# Binding a surface that is part greasy, part charged

This site poses a mixed chemical problem. Its nonpolar side chains need to be covered by something equally nonpolar, yet lysines and an arginine stand among them, and an acidic residue sits close by. A binder must bury grease without stranding charge. How can one small helical protein do both?

The target is an N-acetyltransferase domain-containing protein from Bacteroidota, a member of a broad class of enzymes that transfer acetyl groups. The binder is a 91-residue minibinder.

Target sequence: MEIKHFNGDKKGQFEAFSDEEKAGLMTYKWYDDHCITIDHTEVYSSFEGKGVGKKLIVEGVAYARKNDLKIRPTCPFAKKYLERTSDYDDVLY

Starting binder sequence: GNYPEDEMSMEDVMQIYAQVGDDDDIDFVLDVMADYAEAEVARATGSDDVSDDEVEEVLEEVVRRLEARYGADLSELREALLERLRERRAQ

Folding the sequences together gives this model.
């Protein structure tokens, strides 16, 4: 599964692809210069139950770590996933 | 903050289930469903001292709704969920 990342001035997104077919989407908005708010995750129906949401959030965490960012997770999946363990405390806002 | 009383809807739980699907992810999904069911019983009864039987009833409803939505037999999920609940509540 391949993740493509677009980052703009006010918002960005990660898109998941399986054999060039779009499988899911995670969007964020810039909260400030060092913090993104992850506000939406979506997995298309034919790809449900296959870990697409996890792959998206893991990629977002990697982006945040590489760029010294913090994440404000506001969508239910991102919030539950990032807050369930201490493994992500380095990136939680 | 990770607050136990954060209120997810049934739709939130079903959407979280849709986003994961391997063994490592299944433990996460089971915990989300258990958290939801415990919070729902606490809210409905007005007490943080929630009954195992009432929590299990909510979990059965979660599974039934997933089965209806996806047209799937989720007996293995049901069994894993009840086992996970017993482990969580025995600690």

On the target, P76, F77, K80, Y81 and R84 lie along one helix, and V52, G53 and K54 belong to another. T41, E42 and V43 form a strand, while E48, G49, K50 and G51 make up a loop. Every verdict on binding below comes from a predicted score for the interface, and the structures too are computed, not measured.

Each trial changes the best design so far, which at first is the starting design.

## Trial 1: Q19→V

Q: Binder residue Q19 sits in helix 1. What happens when this polar side chain becomes a small, nonpolar valine?

A: The substitution is predicted to be tolerated, with binding about unchanged, and the best design so far stays as it is. Q19 hydrogen-bonds to the target's T41 and packs against T41, V43 and F77. V19 loses that hydrogen bond but keeps the packing, and its backbone still bonds to G53. Perhaps a nonpolar side chain beside V43 and F77 offsets the lost polar contact.

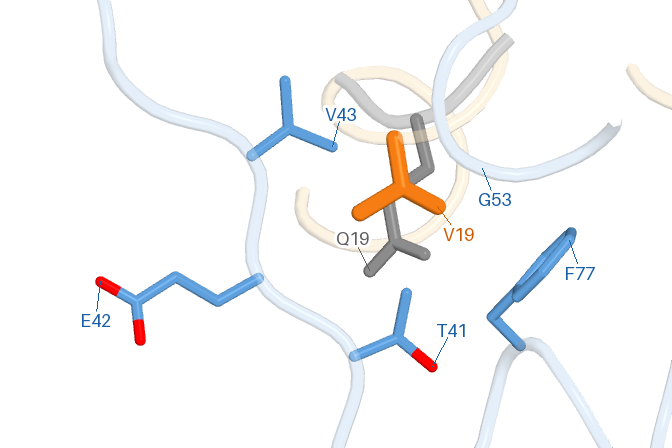
Close-up of Q19→V, with the old side chain gray, the new one orange and the target's T41, E42, V43, G53 and F77 blue. Throughout, dashed lines are the polar contacts of just the one model drawn; the text counts only contacts that most of the models share.

## Trial 2: I16→V

Q: I16 is also in helix 1. Can it be trimmed to valine, which is just as nonpolar but one carbon smaller?

A: Predicted affinity falls, so I16 stays. Isoleucine packs against the target's P76, F77 and K80, whereas valine keeps only F77. The likely reason is size: the shorter side chain covers less of the surface.

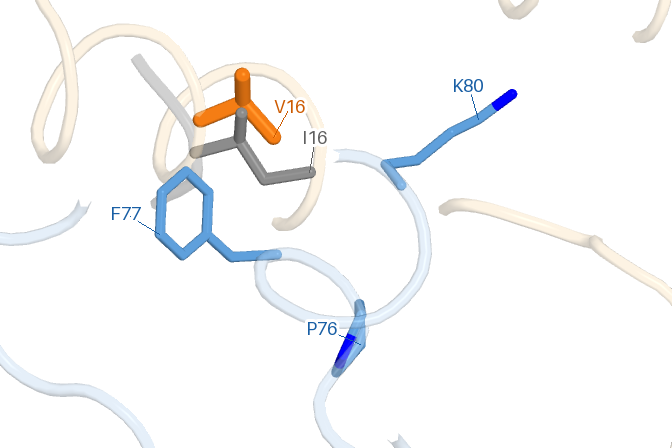
Close-up of I16→V with the target's P76, F77 and K80.

## Trial 3: Q19→L

Q: Position 19 again, now with leucine, which is nonpolar like valine but longer. Does the extra length matter?

A: The modelled interface improves by a large margin, and L19 is carried forward in the new best design so far. Like valine, leucine gives up the hydrogen bond to the target's T41. It still packs against T41, V43 and F77, and adds E42 and G53. The backbone at 19 now bonds to V52 as well as G53. A plausible reading is that leucine is both greasy enough and long enough to fill this spot.

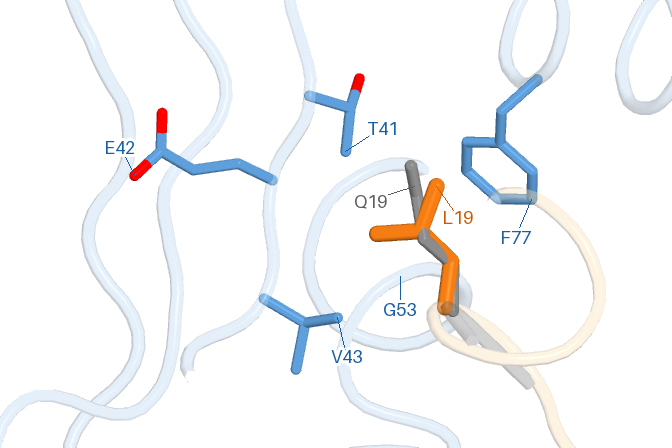
Close-up of Q19→L with the target's T41, E42, V43, G53 and F77.

## Trial 4: G21→N, S51→D, D52→A

Q: G21 and S51 lie in binder loops, and D52 is in helix 3. What do these three substitutions do together?

A: Together they are predicted to impair binding, and none is kept. N21 grazes the target's G49 much as G21 does, and positions 51 and 52 have no steady contact before or after. The one recorded loss is a backbone hydrogen bond between the binder's V20 and the target's G51. Whether that accounts for the fall is unclear, and the trial cannot say which substitution is responsible.

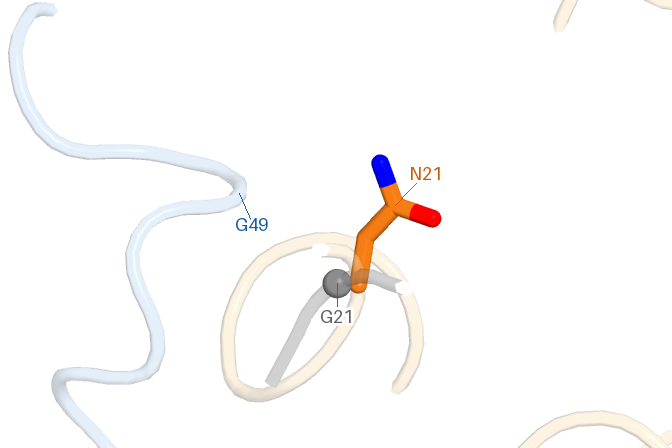
Close-up of G21→N with the target's G49.

## Trial 5: A18→G

Q: A18 is in helix 1, next to L19. What does removing its single methyl group do?

A: The substitution is predicted to be damaging, and A18 remains. Alanine packs against the target's E48, and glycine does not, though the backbone bond to G49 survives. A salt bridge between the binder's D6 and the target's K79 also disappears. Glycine has no side chain to pack and tends to loosen helices, which may explain the loss.

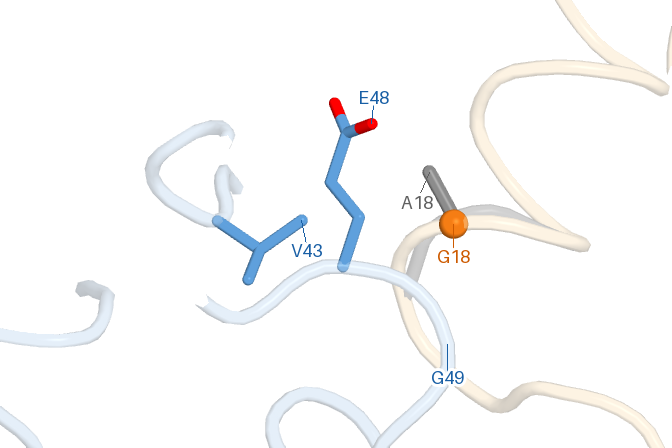
Close-up of A18→G with the target's V43, E48 and G49.

## Trial 6: M8→Y, L19→W, G21→T

Q: M8 and G21 are loop residues, and L19 is in helix 1. Can all three positions take bulkier side chains at once?

A: A large predicted loss follows, and the best design so far is unchanged. M8 packs against the target's K80, L19 covers the T41, V43 and F77 patch, and G21 only skims G49. For the new trio the model settles on no trustworthy bound arrangement, so there are no new contacts to compare. Added bulk could be the trouble, but the culprit cannot be singled out.

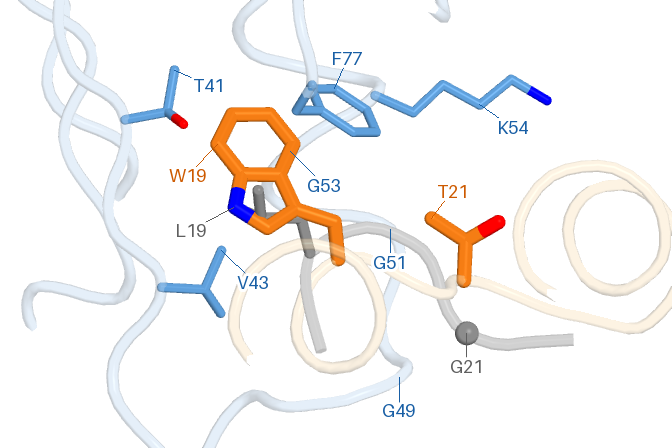
Close-up of L19→W and G21→T with the target's T41, V43, G49, G51, G53, K54 and F77.

## Trial 7: D12→R, F28→M, Y70→N

Q: These substitutions fall in helices 1, 2 and 3. One reverses a charge and two remove aromatic rings. Does the interface survive?

A: The modelled interface deteriorates severely, and all three are dropped. Before the change, D12 packs against the target's P76, F28 against F77, K80 and Y81, and Y70 both packs against and hydrogen-bonds to E48. Afterwards the bound pose cannot be modelled reliably. Placing a positive arginine on a surface rich in lysine may contribute, but the three effects are not separated.

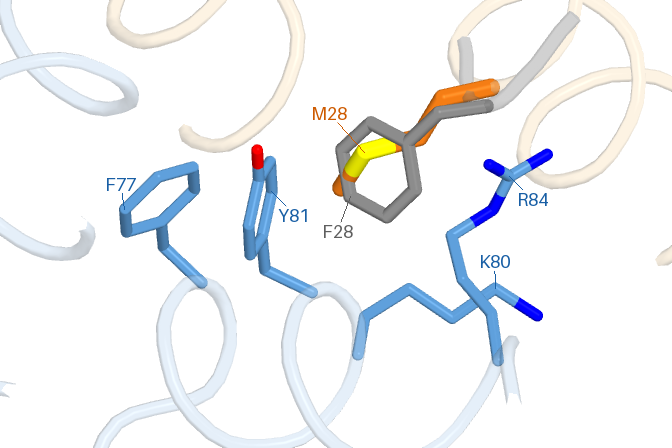
Close-up of F28→M with the target's F77, K80, Y81 and R84.

## Trial 8: E54→A

Q: E54 is in helix 3. Does deleting its negative charge change anything?

A: Binding is predicted to be essentially unaffected, and E54 stays. Neither glutamate nor alanine makes a steady contact with the target, which fits the neutral result.

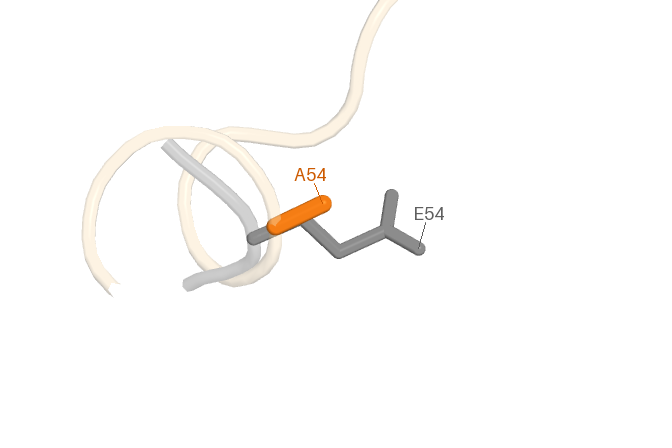
Close-up of E54→A, where no target residue is close enough to be drawn.

## Trial 9: A18→E, D25→E, F28→Q

Q: A18 is in helix 1, D25 in a loop and F28 in helix 2. What follows when two positions become glutamate and the third glutamine?

A: Predicted affinity falls sharply, and nothing is carried forward. The current A18 packs against the target's E48, D25 forms a salt bridge with K54, and F28 packs against F77, K80 and Y81. No dependable pose emerges for the new version. E18 would bring a negative charge towards the acidic E48, a possible source of repulsion, but the trial does not isolate it.

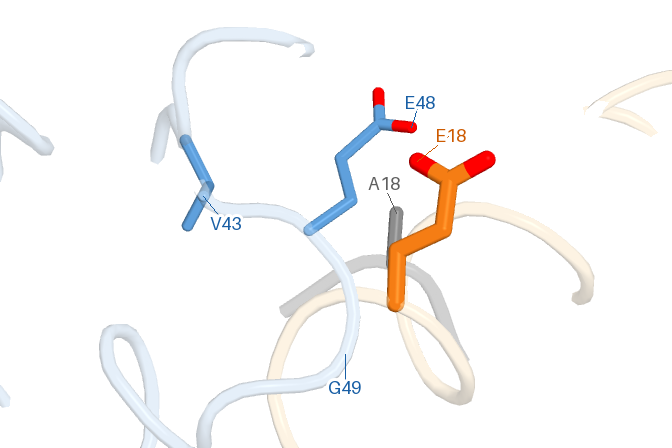
Close-up of A18→E with the target's V43, E48 and G49.

## Trial 10: A18→G, R69→K, Y70→F

Q: A18→G returns, joined by two conservative substitutions in helix 3. How does the set fare?

A: It is predicted to impair binding, and the best design so far stands. G18 again loses its packing on the target's E48, and the D6 to K79 salt bridge is again absent. K69 keeps the salt bridge that R69 makes with E48. F70 still packs against E48 but, lacking tyrosine's hydroxyl, loses the hydrogen bond. Since A18→G is also predicted to be damaging alone, the other two cannot be judged from this result.

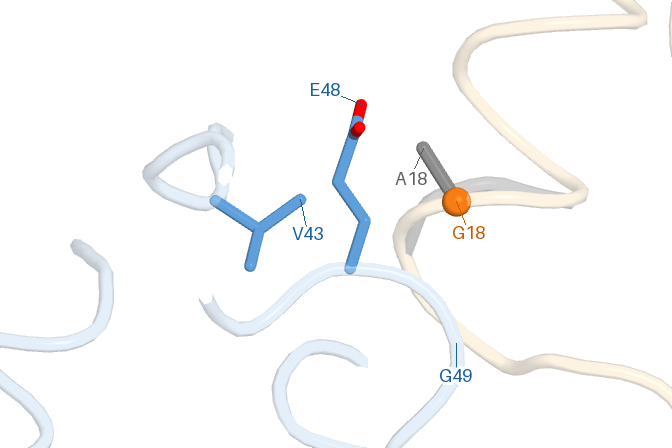
Close-up of A18→G with the target's V43, E48 and G49.

## Trial 11: D6→E, A18→V, R88→L

Q: D6 is in a loop, A18 in helix 1 and R88 in helix 4. Can D6 and A18 be enlarged while R88 loses its charge?

A: The combination brings a predicted loss, and none of it is retained. D6 packs against the target's K79 and forms a salt bridge with it, while E6 has no steady contact despite carrying the same charge. V18 keeps both the packing on E48 and the backbone bond to G49, and position 88 touches nothing either way. The binder's E5 also comes near the target's E83, a like-charge pairing. Losing the salt bridge may matter, though the cause is not isolated.

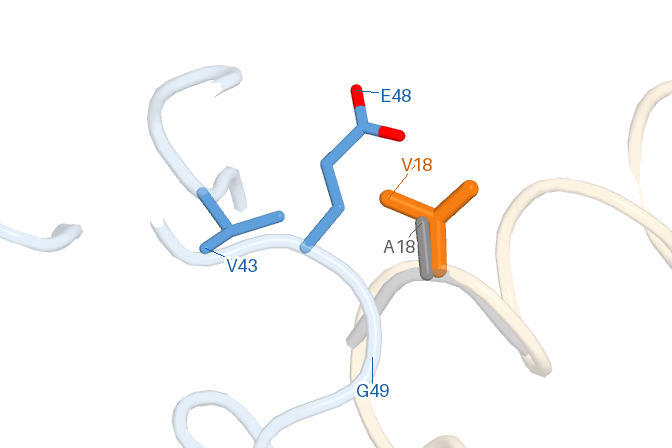
Close-up of A18→V with the target's V43, E48 and G49.

## Trial 12: I16→Y

Q: Valine is smaller than I16. What about tyrosine, which is larger, aromatic and partly polar?

A: The substitution is predicted to be highly damaging, and isoleucine stays. I16 packs against the target's P76 and F77, but with Y16 no bound pose can be trusted. The ring may simply be too big for the space, an inference that the missing pose leaves untested.

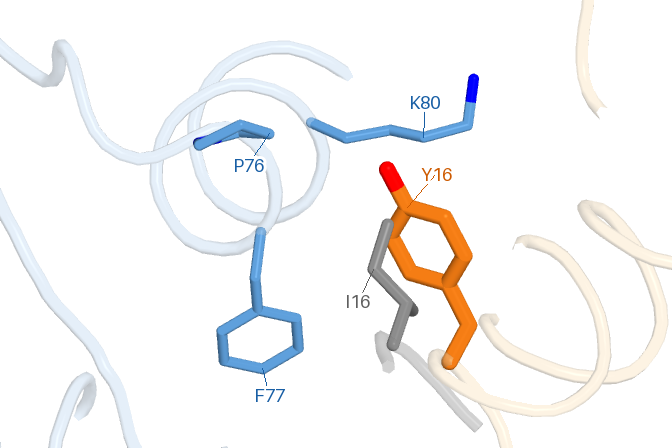
Close-up of I16→Y with the target's P76, F77 and K80.

## Trial 13: M8→Q

Q: Glutamine is about as long as methionine but polar. Can it replace M8 in the binder's loop?

A: A large drop in predicted affinity says otherwise, and M8 is kept. Methionine packs against the target's K80, and with glutamine the model gives no reliable pose. Because the two side chains are similar in length, polarity is the likelier difference.

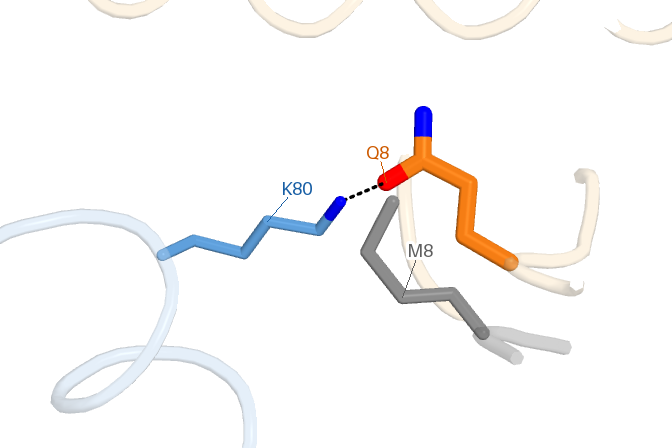
Close-up of M8→Q with the target's K80.

## Trial 14: L19→H

Q: Histidine at position 19 is a polar ring that can form hydrogen bonds. Is that a fair exchange for leucine?

A: The modelled interface deteriorates by a large margin, and L19 stays. H19 does hydrogen-bond to the target's T41 and still packs against T41, V43, G53 and F77. It loses E42 and the backbone bond to V52. Elsewhere, the D6 to K79 salt bridge and F28's packing on F77 vanish, while I16 gains K80. A polar ring probably suits this largely nonpolar spot less well than leucine.

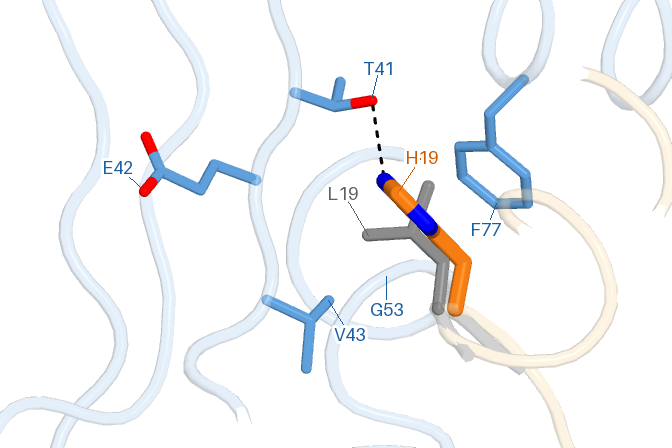
Close-up of L19→H with the target's T41, E42, V43, G53 and F77.

## Trial 15: Y70→W

Q: Y70 is in helix 3. Can a larger aromatic, tryptophan, take its place?

A: It is predicted to be tolerated, with no clear change, so Y70 remains. Both side chains pack against the target's E48 and hydrogen-bond to it, in keeping with the level result.

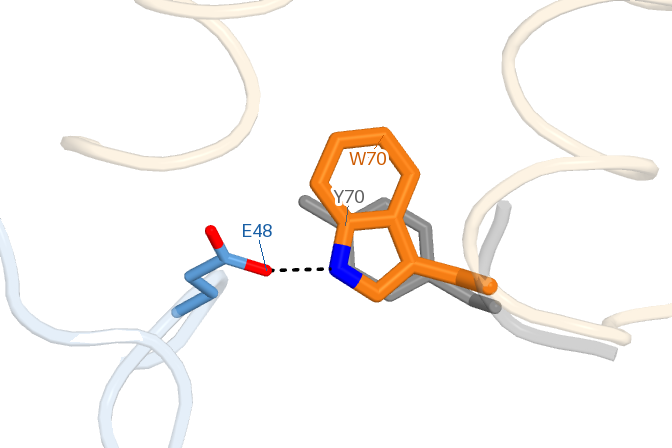
Close-up of Y70→W with the target's E48.

## Trial 16: D6→W, M8→E, D12→N

Q: D6 and M8 are loop residues, and D12 is in helix 1. What happens when negative charge is removed at two positions and added at a third?

A: Binding is predicted to be greatly impaired, and all three are discarded. W6 gives up D6's salt bridge with the target's K79 and packs against P76 instead. E8 only grazes K80, where M8 packs, and N12 loses D12's contact with P76. D25 exchanges its salt bridge with K54 for a hydrogen bond to Y81, and L19 no longer packs against G53. Lost charge pairing may be part of the cause, but no single substitution can be blamed.

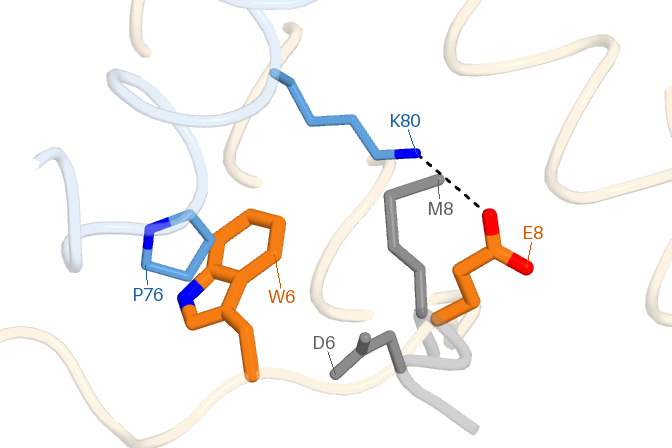
Close-up of D6→W and M8→E, with the old binder laid onto the new pose and the target's P76 and K80 drawn.

## Trial 17: G21→N, D22→P, L85→Y

Q: G21→N returns with a new partner beside it in the loop, D22→P, and a distant one in helix 4, L85→Y. Does the company change the result?

A: This set is predicted to be advantageous, a plain gain, and all three substitutions enter the new best design so far. N21 now packs against the target's K50, where G21 only skims G49, and P22 comes close to G49. Y85 has no steady contact. The backbone bond from V20 to G51 is lost here, as in trial 4, so that loss alone does not decide the outcome. The added loop contact may help, but the gain belongs to the set.

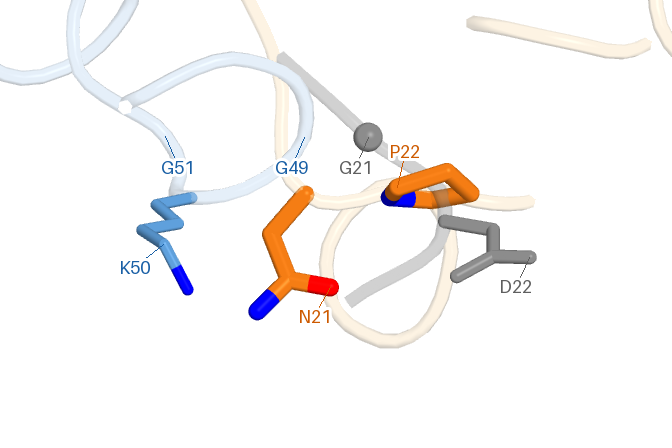
Close-up of G21→N and D22→P with the target's G49, K50 and G51.

## What this target wants from a binder

The best design overall is the one from trial 17, predicted to bind far better than the start. It carries Q19→L, G21→N, D22→P and L85→Y.

Final binder sequence: GNYPEDEMSMEDVMQIYALVNPDDDIDFVLDVMADYAEAEVARATGSDDVSDDEVEEVLEEVVRRLEARYGADLSELREALLERYRERRAQ

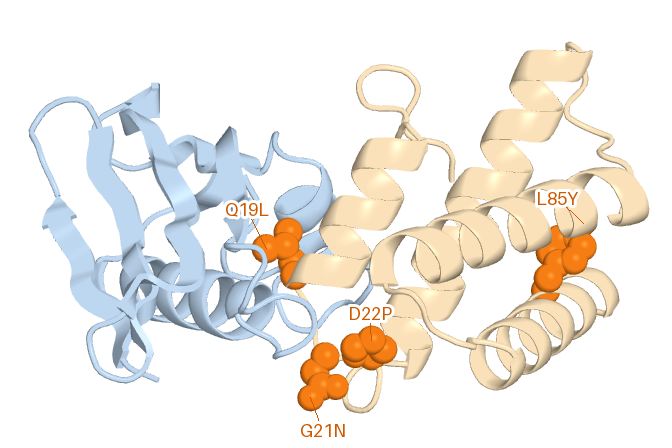
The whole final complex, with the target pale blue, the binder pale orange and the side chains that differ from the start shown as orange spheres.

The predictions favor a nonpolar core of closely matched size. Position 19 faces the target's T41, V43 and F77 and does best with leucine: valine and glutamine rank lower, histidine far lower, and tryptophan fails in a combination. Position 16 favors isoleucine over both the smaller valine and the larger tyrosine. Position 8 favors methionine against K80. Glutamine there is predicted to be damaging alone, while tyrosine and glutamate appear only in failed sets.

Position 18 calls for a small side chain beside E48. Glycine is predicted to be too little, and valine and glutamate fare badly only in company, so their own effects stay open. At position 70, tyrosine and tryptophan rank about equally, and both keep the hydrogen bond to E48.

Around this core, acidic binder residues suit the target's basic ones: D25 pairs with K54, D31 with R84 and D35 with K80, while R69 answers E48. The case for keeping D6, D12, D25 and F28 is suggestive only, since each was changed only alongside others. In the loop, N21 with P22 looks favorable as part of its set.

What to avoid, on these predictions, is polarity at positions 8 and 19, and a change of size in either direction at 16.